# Shaping a nanobody against a molybdenum-pterin-binding protein

The starting design was a 121-residue nanobody, modelled with its three binding loops against the strands and adjoining loops of a bacterial molybdenum-pterin-binding protein. Every structure and outcome here came from computation, and none was measured in a lab.

The target, possibly one domain of the full protein: MIEAKISFINSHEGINLIEFTNEIQKFYMLSLELDENIKIHQKVNLSFKSTECLIHKERLNTSFINEFYVKIEAIFQGKIITIVRVKNEFCIFEAQISTKAFNNLNLTTNECIYVYINPSSLFIKEYLC

The starting nanobody: QVQLVETGGGLVQPGGSLRLSCAASGFTFDVYAMGWARQVPGKGLEWVSYIGTLGKIKYQDSVKGRFTISRDNAKSTVYLQMNSLKPEDTAVYYCATLDYGYGGEVEFVSWGQGTQVTVSS

Computed backbone of the complex, before any changes:
């Protein structure tokens, strides 16, 4: 989960792109509905499914505009699924990828990597005071 | 339009103090990170300090313990209290909005005209 503030709301014809700030980082959520609690200044916890992470060793110019530059803290390799725990000074989370993808990426502990989240996959888990 | 106006620069003796202020307008201040950068003669632009939207504060090593960043969201103002000033702190100081850049580096997005700080006997 990522604590953030709503910083901007861009709306057109029932489609909403909501911008959030987490310290110096910006994140974006695509939403077809605006909860009455979605207002600039509102603090929230953001979340996403660990299975919806795109991982790459290098920066990408991609439609998944939520970018995390993170260090691999731990790798939990299973037969089919590998869990990669990542951290930077703002967040910590886990990504679940196939072990086939893990092997293809050749990931190692302490390596810095990029994780991307689709704006449509980011959601407000809870509103904070 | 985003506007950032720095004040409080000047000439000061080594060991002295200055307080820089940055008045911000044209955007929703409290939901964006703010910081200070400086242009030291003969060097490129370097970050000095930032204050994030959730209260995270960071300083460049060369200024830790001497400089203090703060923000007043009600006044849309960010401050830099500079104590124990040294000749090497001589620079044009810029207030800036910040973002998380390539490779995890701080990226300056918008900045003001700057204010000159000169530390000299």
């Amino acid at each position: 989960m990522i604590e953030a503030k709503i910083s901007f709301i861009n709306s057109h014809e029932g489609i909403n792109l909501i911008e959030f700030t987490n310290e110096i980082q910006k994140f974006y959520m695509l939403s077809l509905e605006l909860d009455e609690n979605i207002k600039i200044h509102q603090k929230v916890n953001l979340s996403f499914k660990s299975t919806e992470c795109l991982i790459h060793k290098e920066r990408l110019n991609t439609s998944f505009i939520n970018e995390f530059y993170v260090k691999i803290e731990a790798i939990f390799q299973g037969k089919i699924i590998t869990i990669v725990r990542v951290k930077n000074e703002f967040c910590i989370f886990e990504a679940q990828i196939s072990t086939k993808a893990f092997n293809n990426l050749n990931l190692t502990t302490n390596e810095c990597i990029y994780v991307y989240i689709n704006p449509s996959s980011l959601f407000i888990k809870e509103y904070l005071c | 339009q985003v506007q950032l106006v720095e004040t409080g620069g000047g000439l000061v003796q080594p060991g002295g103090s200055l307080r820089l202020s940055c008045a911000a307008s044209g955007f929703t201040f409290d939901v964006y990170a703010m910081g200070w950068a400086r242009q030291v003669p003969g060097k490129g632009l370097e970050w000095v300090s930032y204050i994030g939207t959730l209260g995270k504060i960071k300083y460049q090593d060369s200024v830790k313990g001497r400089f203090t960043i703060s923000r007043d969201n009600a006044k849309s103002t960010v401050y830099l209290q500079m104590n124990s000033l040294k000749p090497e702190d001589t620079a044009v100081y810029y207030c800036a909005t910040l973002d998380y850049g390539y490779g995890g580096e701080v990226e300056f997005v918008s900045w003001g005209q700057g204010t000159q700080v000169t530390v000299s006997s």

Residues are numbered sequentially along each chain, with no antibody scheme. The nanobody's CDR1 lay across target K5, S7 and T21. CDR2 gathered around the target loop holding E23 and I24, making several backbone hydrogen bonds to E23. CDR3 also met target I24 and reached out to target R59, Y69 and Y114.

A script chose the swaps, each made on the best design so far, called the working design.

## 1. L54->R

With L54->R, the design was far less likely to bind, by the model. This CDR2 leucine had rested against target E3, K5 and E23. Arginine might seem suited to the glutamates, but it also brought positive charge toward the lysine. No reliable pose emerged to confirm that explanation.

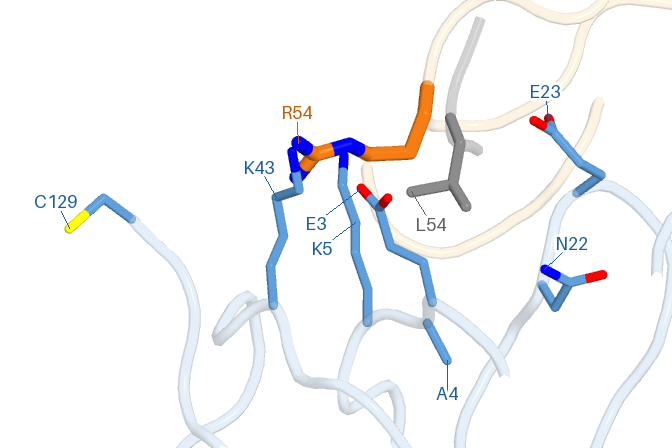
L54->R overlaid on the earlier pose, with the old side chain gray, the new one orange and target residues, including E3, K5 and E23, blue. In every panel, a dashed line is a polar contact in that particular model; the discussion ignores those that don't recur across predictions.

## 2. G55->R

G55->R was predicted to impair binding severely. The glycine's backbone had hydrogen-bonded to target E23. The variant could not be placed with confidence, perhaps because so long a side chain disturbed this turn of CDR2.

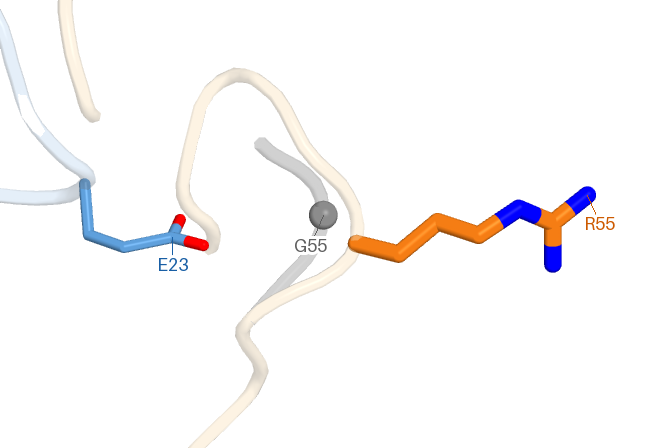
G55->R beside target E23, overlaid on the earlier pose.

## 3. T53->D

The modelled interaction got much weaker with T53->D. Threonine had sat amid hydrogen bonds to target K5, T21 and E23. Aspartate left the pose uncertain, plausibly because it put a negative charge beside that glutamate.

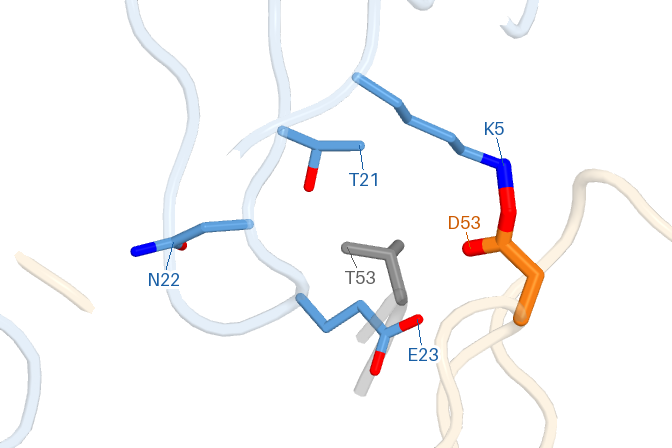
T53->D with target K5, T21, N22 and E23.

## 4. D30->P/Y102->S

Together, D30->P/Y102->S made predicted binding far worse. Binder D30 had hydrogen-bonded to target K5 and H41, while binder Y102 lay against target R59. Proline restricts the backbone and serine offers little packing surface, so either could have cost the design its dependable pose.

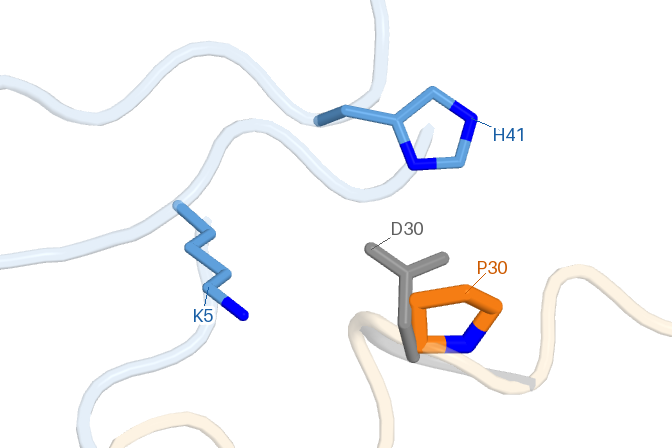
D30->P near target K5 and H41, overlaid on the earlier pose.

## 5. Y50->L

Y50->L left the nanobody much less likely to bind, by the model. The tyrosine had covered target I24 and hydrogen-bonded to target E89. Leucine gave no convincing complex, suggesting that hydrophobicity alone could not replace the ring's reach and shape.

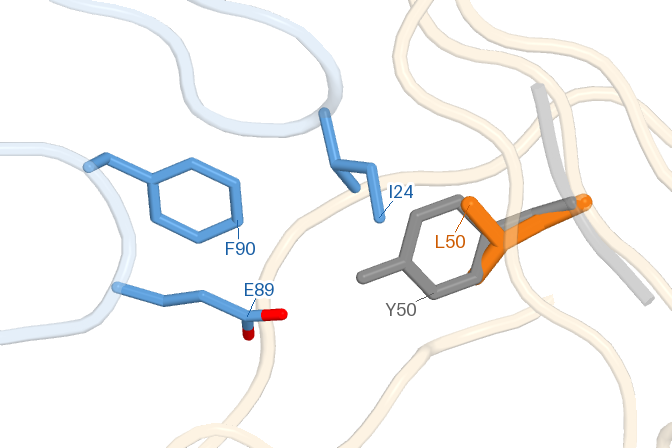
Y50->L with target I24, E89 and F90.

## 6. G55->A

Predicted binding was essentially unchanged by G55->A, and the working design kept glycine. The backbone hydrogen bond to target E23 gave way to a glancing contact. That bond seemed dispensable, so arginine's earlier trouble here more likely came from its size or charge.

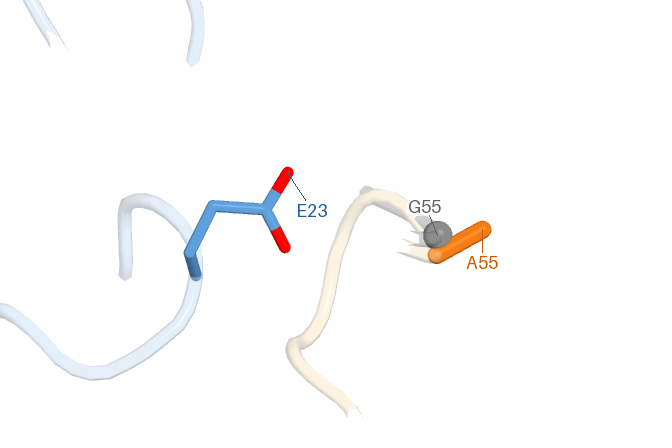
G55->A beside target E23.

## 7. G52->T

G52->T sharply weakened the modelled interaction. Glycine had only grazed target E23, yet threonine left no trustworthy pose. A branched side chain may have lacked room, or distorted the neighboring CDR2 backbone.

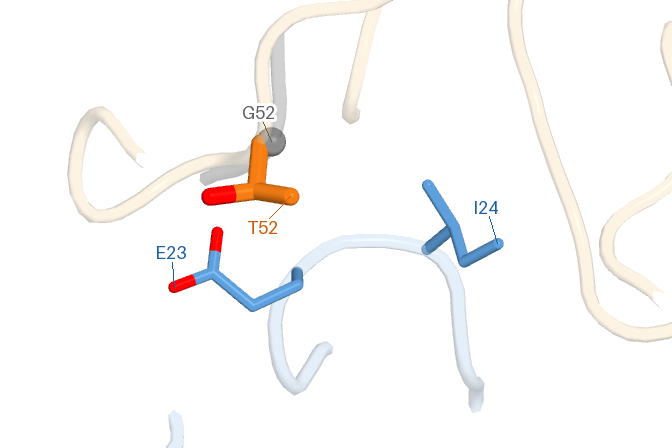
G52->T near target E23 and I24, overlaid on the earlier pose.

## 8. V31->H/Y102->K

The model rated V31->H/Y102->K far less likely to bind. Binder V31 had nestled among target K5, S7 and H41, where histidine may have been too bulky. Lysine at binder position 102 could also have repelled target R59. With paired swaps and an uncertain pose, the cause stayed open.

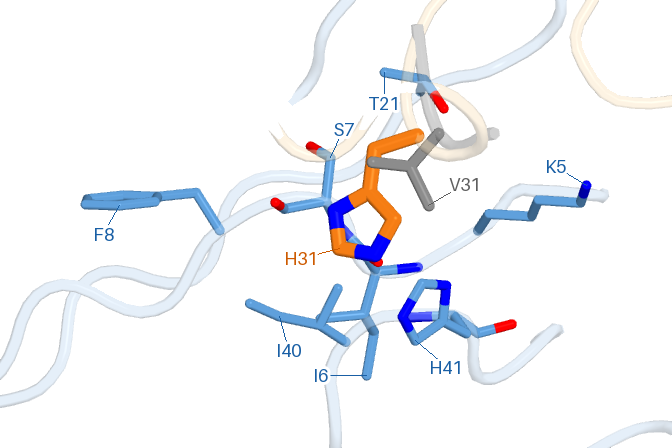
V31->H among target K5, S7 and H41, overlaid on the earlier pose.

## 9. D30->E/Y32->W

D30->E/Y32->W was predicted to impair binding greatly. Binder D30 had hydrogen-bonded to target H41, and binder Y32 to target E19. Both swaps kept the general chemistry but added size, and the model found no secure placement. CDR1 may have had little space to spare.

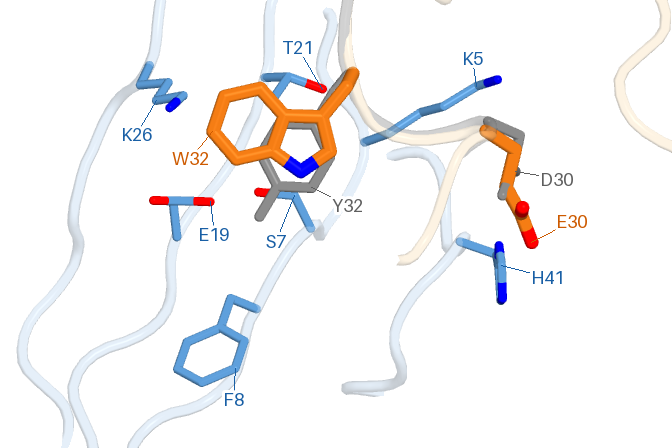
D30->E/Y32->W near target S7, E19, K26 and H41, overlaid on the earlier pose.

## 10. Y50->W/G103->K

The modelled interaction got stronger with Y50->W/G103->K, and both swaps entered the working design. Tryptophan gave up the hydrogen bond to target E89 but lay against both I24 and F90, a hydrophobic patch suited to a broad ring. Binder position 103 traded a backbone bond to target Y114 for packing against target Y69.

Elsewhere, binder V106 gained contact with target I24, while binder Y100 lost its backbone bond to that residue. Neither swap was tested alone, so the credit belonged to the pair.

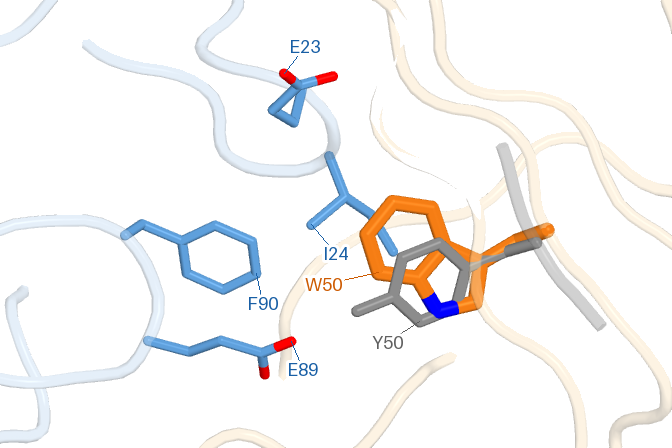
Y50->W with target E23, I24, E89 and F90.

## 11. G52->A/Y102->E

With G52->A/Y102->E, the design was less likely to bind, by the model. Alanine pressed against target E23, and glutamate touched target R59 without forming a salt bridge. Meanwhile, binder V31 lost its packing against target H41, binder W50 left target F90, and binder T53 lost its bond to target T21. The added methyl may have nudged the interface, though the glutamate could also have been responsible.

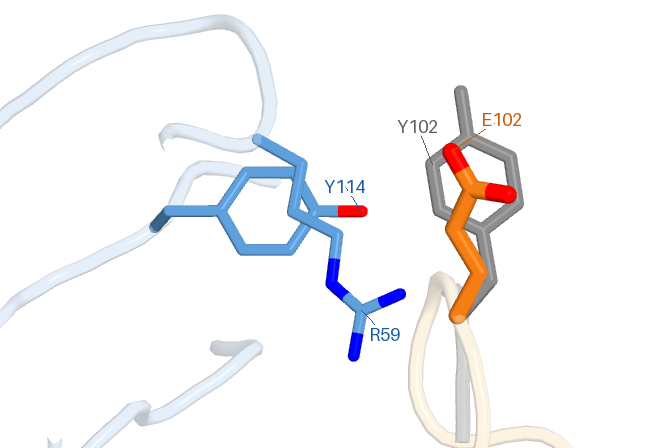
Y102->E with target R59 and Y114.

## 12. L54->F

L54->F was predicted to improve binding and was carried forward. Phenylalanine kept leucine's contacts with target E3, K5 and E23 and extended them to A4, N22 and K43. Charged side chains have hydrocarbon stems, and a flat ring probably covered these and the nearby backbone better. That apparently outweighed the loss of binder T53's hydrogen bond to target T21.

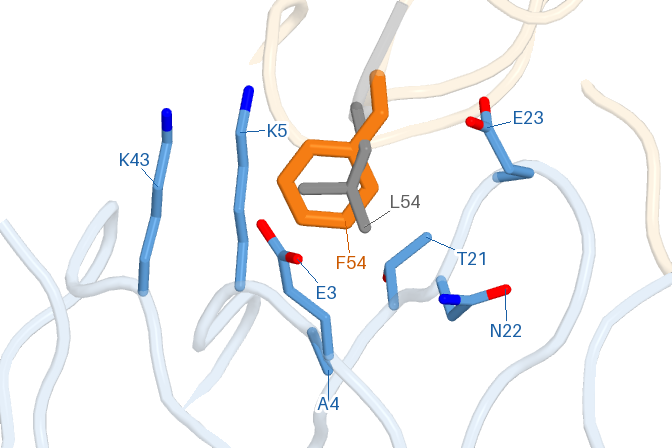
L54->F with target E3, A4, K5, N22, E23 and K43.

## 13. G52->Y

Predicted binding fell steeply with G52->Y. Where glycine had just brushed target E23, tyrosine produced no credible complex. Like threonine before it, it suggested that this position needed to stay very small.

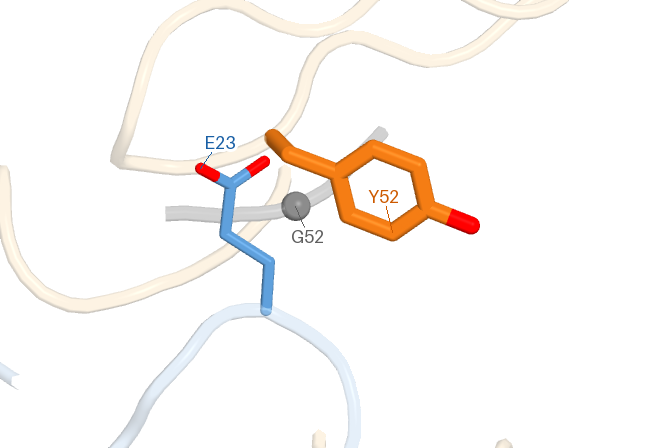
G52->Y beside target E23.

## 14. Y32->F/Y102->F

Y32->F/Y102->F weakened the modelled interaction. Both rings kept their packing, binder F32 against target S7 and K26, and binder F102 against target R59. The visible loss was the hydrogen bond from binder Y32 to target E19, making that hydroxyl the likelier cause, although the pair did not isolate it.

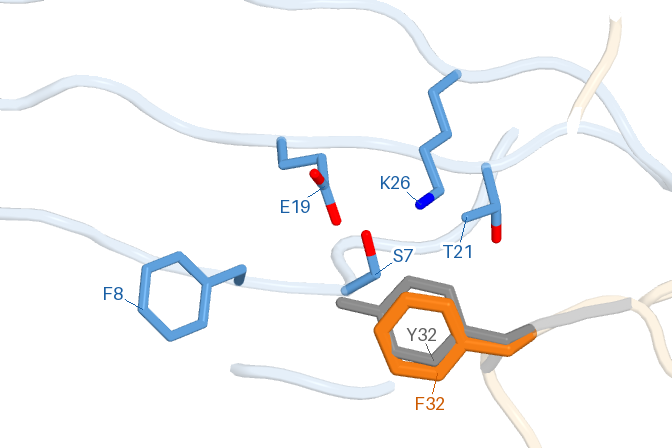
Y32->F with target S7, E19 and K26.

## 15. F54->W/Y100->S

F54->W/Y100->S was about as likely to bind as the working design, by the model, and was not adopted. Tryptophan touched the same target residues as phenylalanine. Binder Y100 had by now regained its backbone bond to target I24, and serine kept it.

Serine shed the ring's packing against target I24, Q25 and F90 and its bond to target Y69, but hydrogen-bonded to Q25. Binder E107 also gained a salt bridge to target R59, so gains and losses may have cancelled.

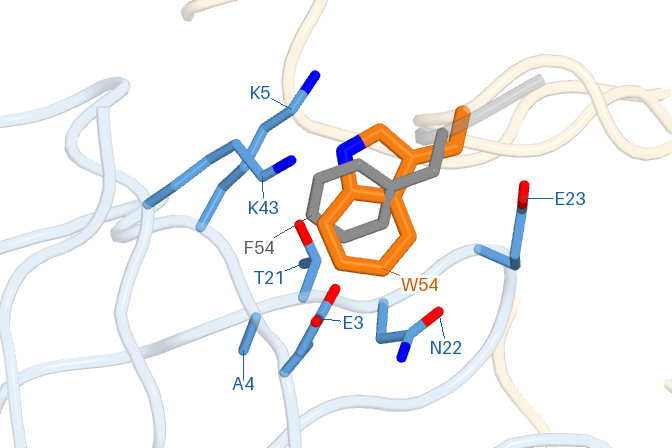
F54->W with target E3, K5, E23 and K43.

## 16. L98->I

The modelled interaction held steady with L98->I, so leucine stayed. Both isomers rested against target I24. Binder V106 lost its contact with that residue at no evident cost.

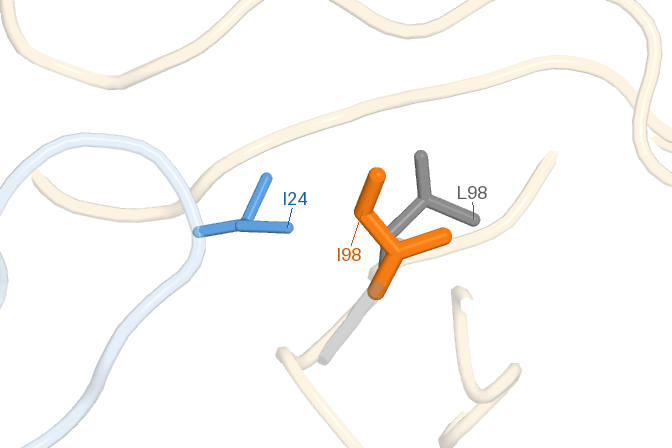
L98->I beside target I24.

## 17. T28->Q/V31->Y

T28->Q/V31->Y made binding much less likely, by the model. Binder T28 had only skimmed target I40 and H41, whereas binder V31 fitted against target K5, S7 and H41. No firm pose remained. A ring at binder position 31 again looked like the problem, though it was never tested alone.

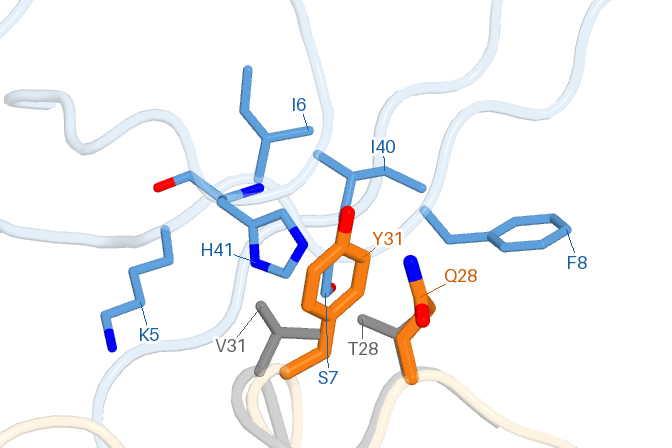
T28->Q/V31->Y near target K5, S7, I40 and H41, overlaid on the earlier pose.

## 18. T53->S

T53->S strengthened the modelled interaction and joined the working design. Serine kept the bonds to target K5 and E23, recovered the hydrogen bond to target T21 and restored a backbone-to-backbone bond with E23. Dropping threonine's methyl probably let the loop settle while keeping a neutral hydroxyl.

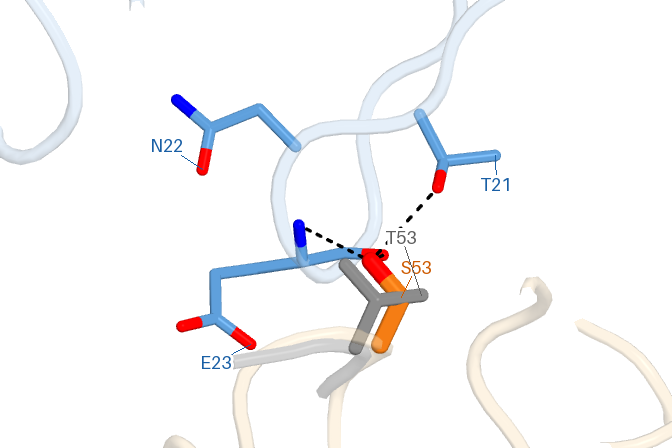
T53->S with target T21, N22 and E23.

## What this target wants from a binder

The best design carried Y50->W/T53->S/L54->F/G103->K. It had a confidently modelled interface and was predicted to be far more likely to bind than the start.

Its sequence: QVQLVETGGGLVQPGGSLRLSCAASGFTFDVYAMGWARQVPGKGLEWVSWIGSFGKIKYQDSVKGRFTISRDNAKSTVYLQMNSLKPEDTAVYYCATLDYGYKGEVEFVSWGQGTQVTVSS

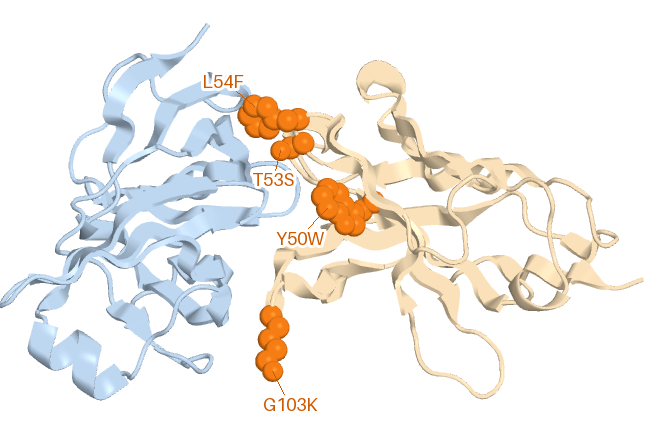
The final complex, with the target pale blue, the binder pale orange and the side chains changed from the start as orange spheres.

The predictions favored a binder built around target E23 and I24. The backbone of binder residues 53 to 56 held E23, while binder A33, W50, L98, Y100 and V106 surrounded I24. Salt bridges ringed this core: binder K56 and K58 to target E89, binder D99 to target K26, and binder E107 to target R59.

On the binder, the model preferred a small hydroxyl at 53 and aromatic rings at 50 and 54, with tryptophan at 50 favored in combination with lysine at 103. Paired swaps also argued, less firmly, for keeping a compact valine at 31 and a tyrosine at 32 to reach target E19. Alanine at 55 and isoleucine at 98 were tolerated.

The changes to avoid, by the same predictions, were added bulk at binder position 52, leucine at 50, aspartate at 53, arginine at 54 or 55, and probably larger side chains at 30 to 32.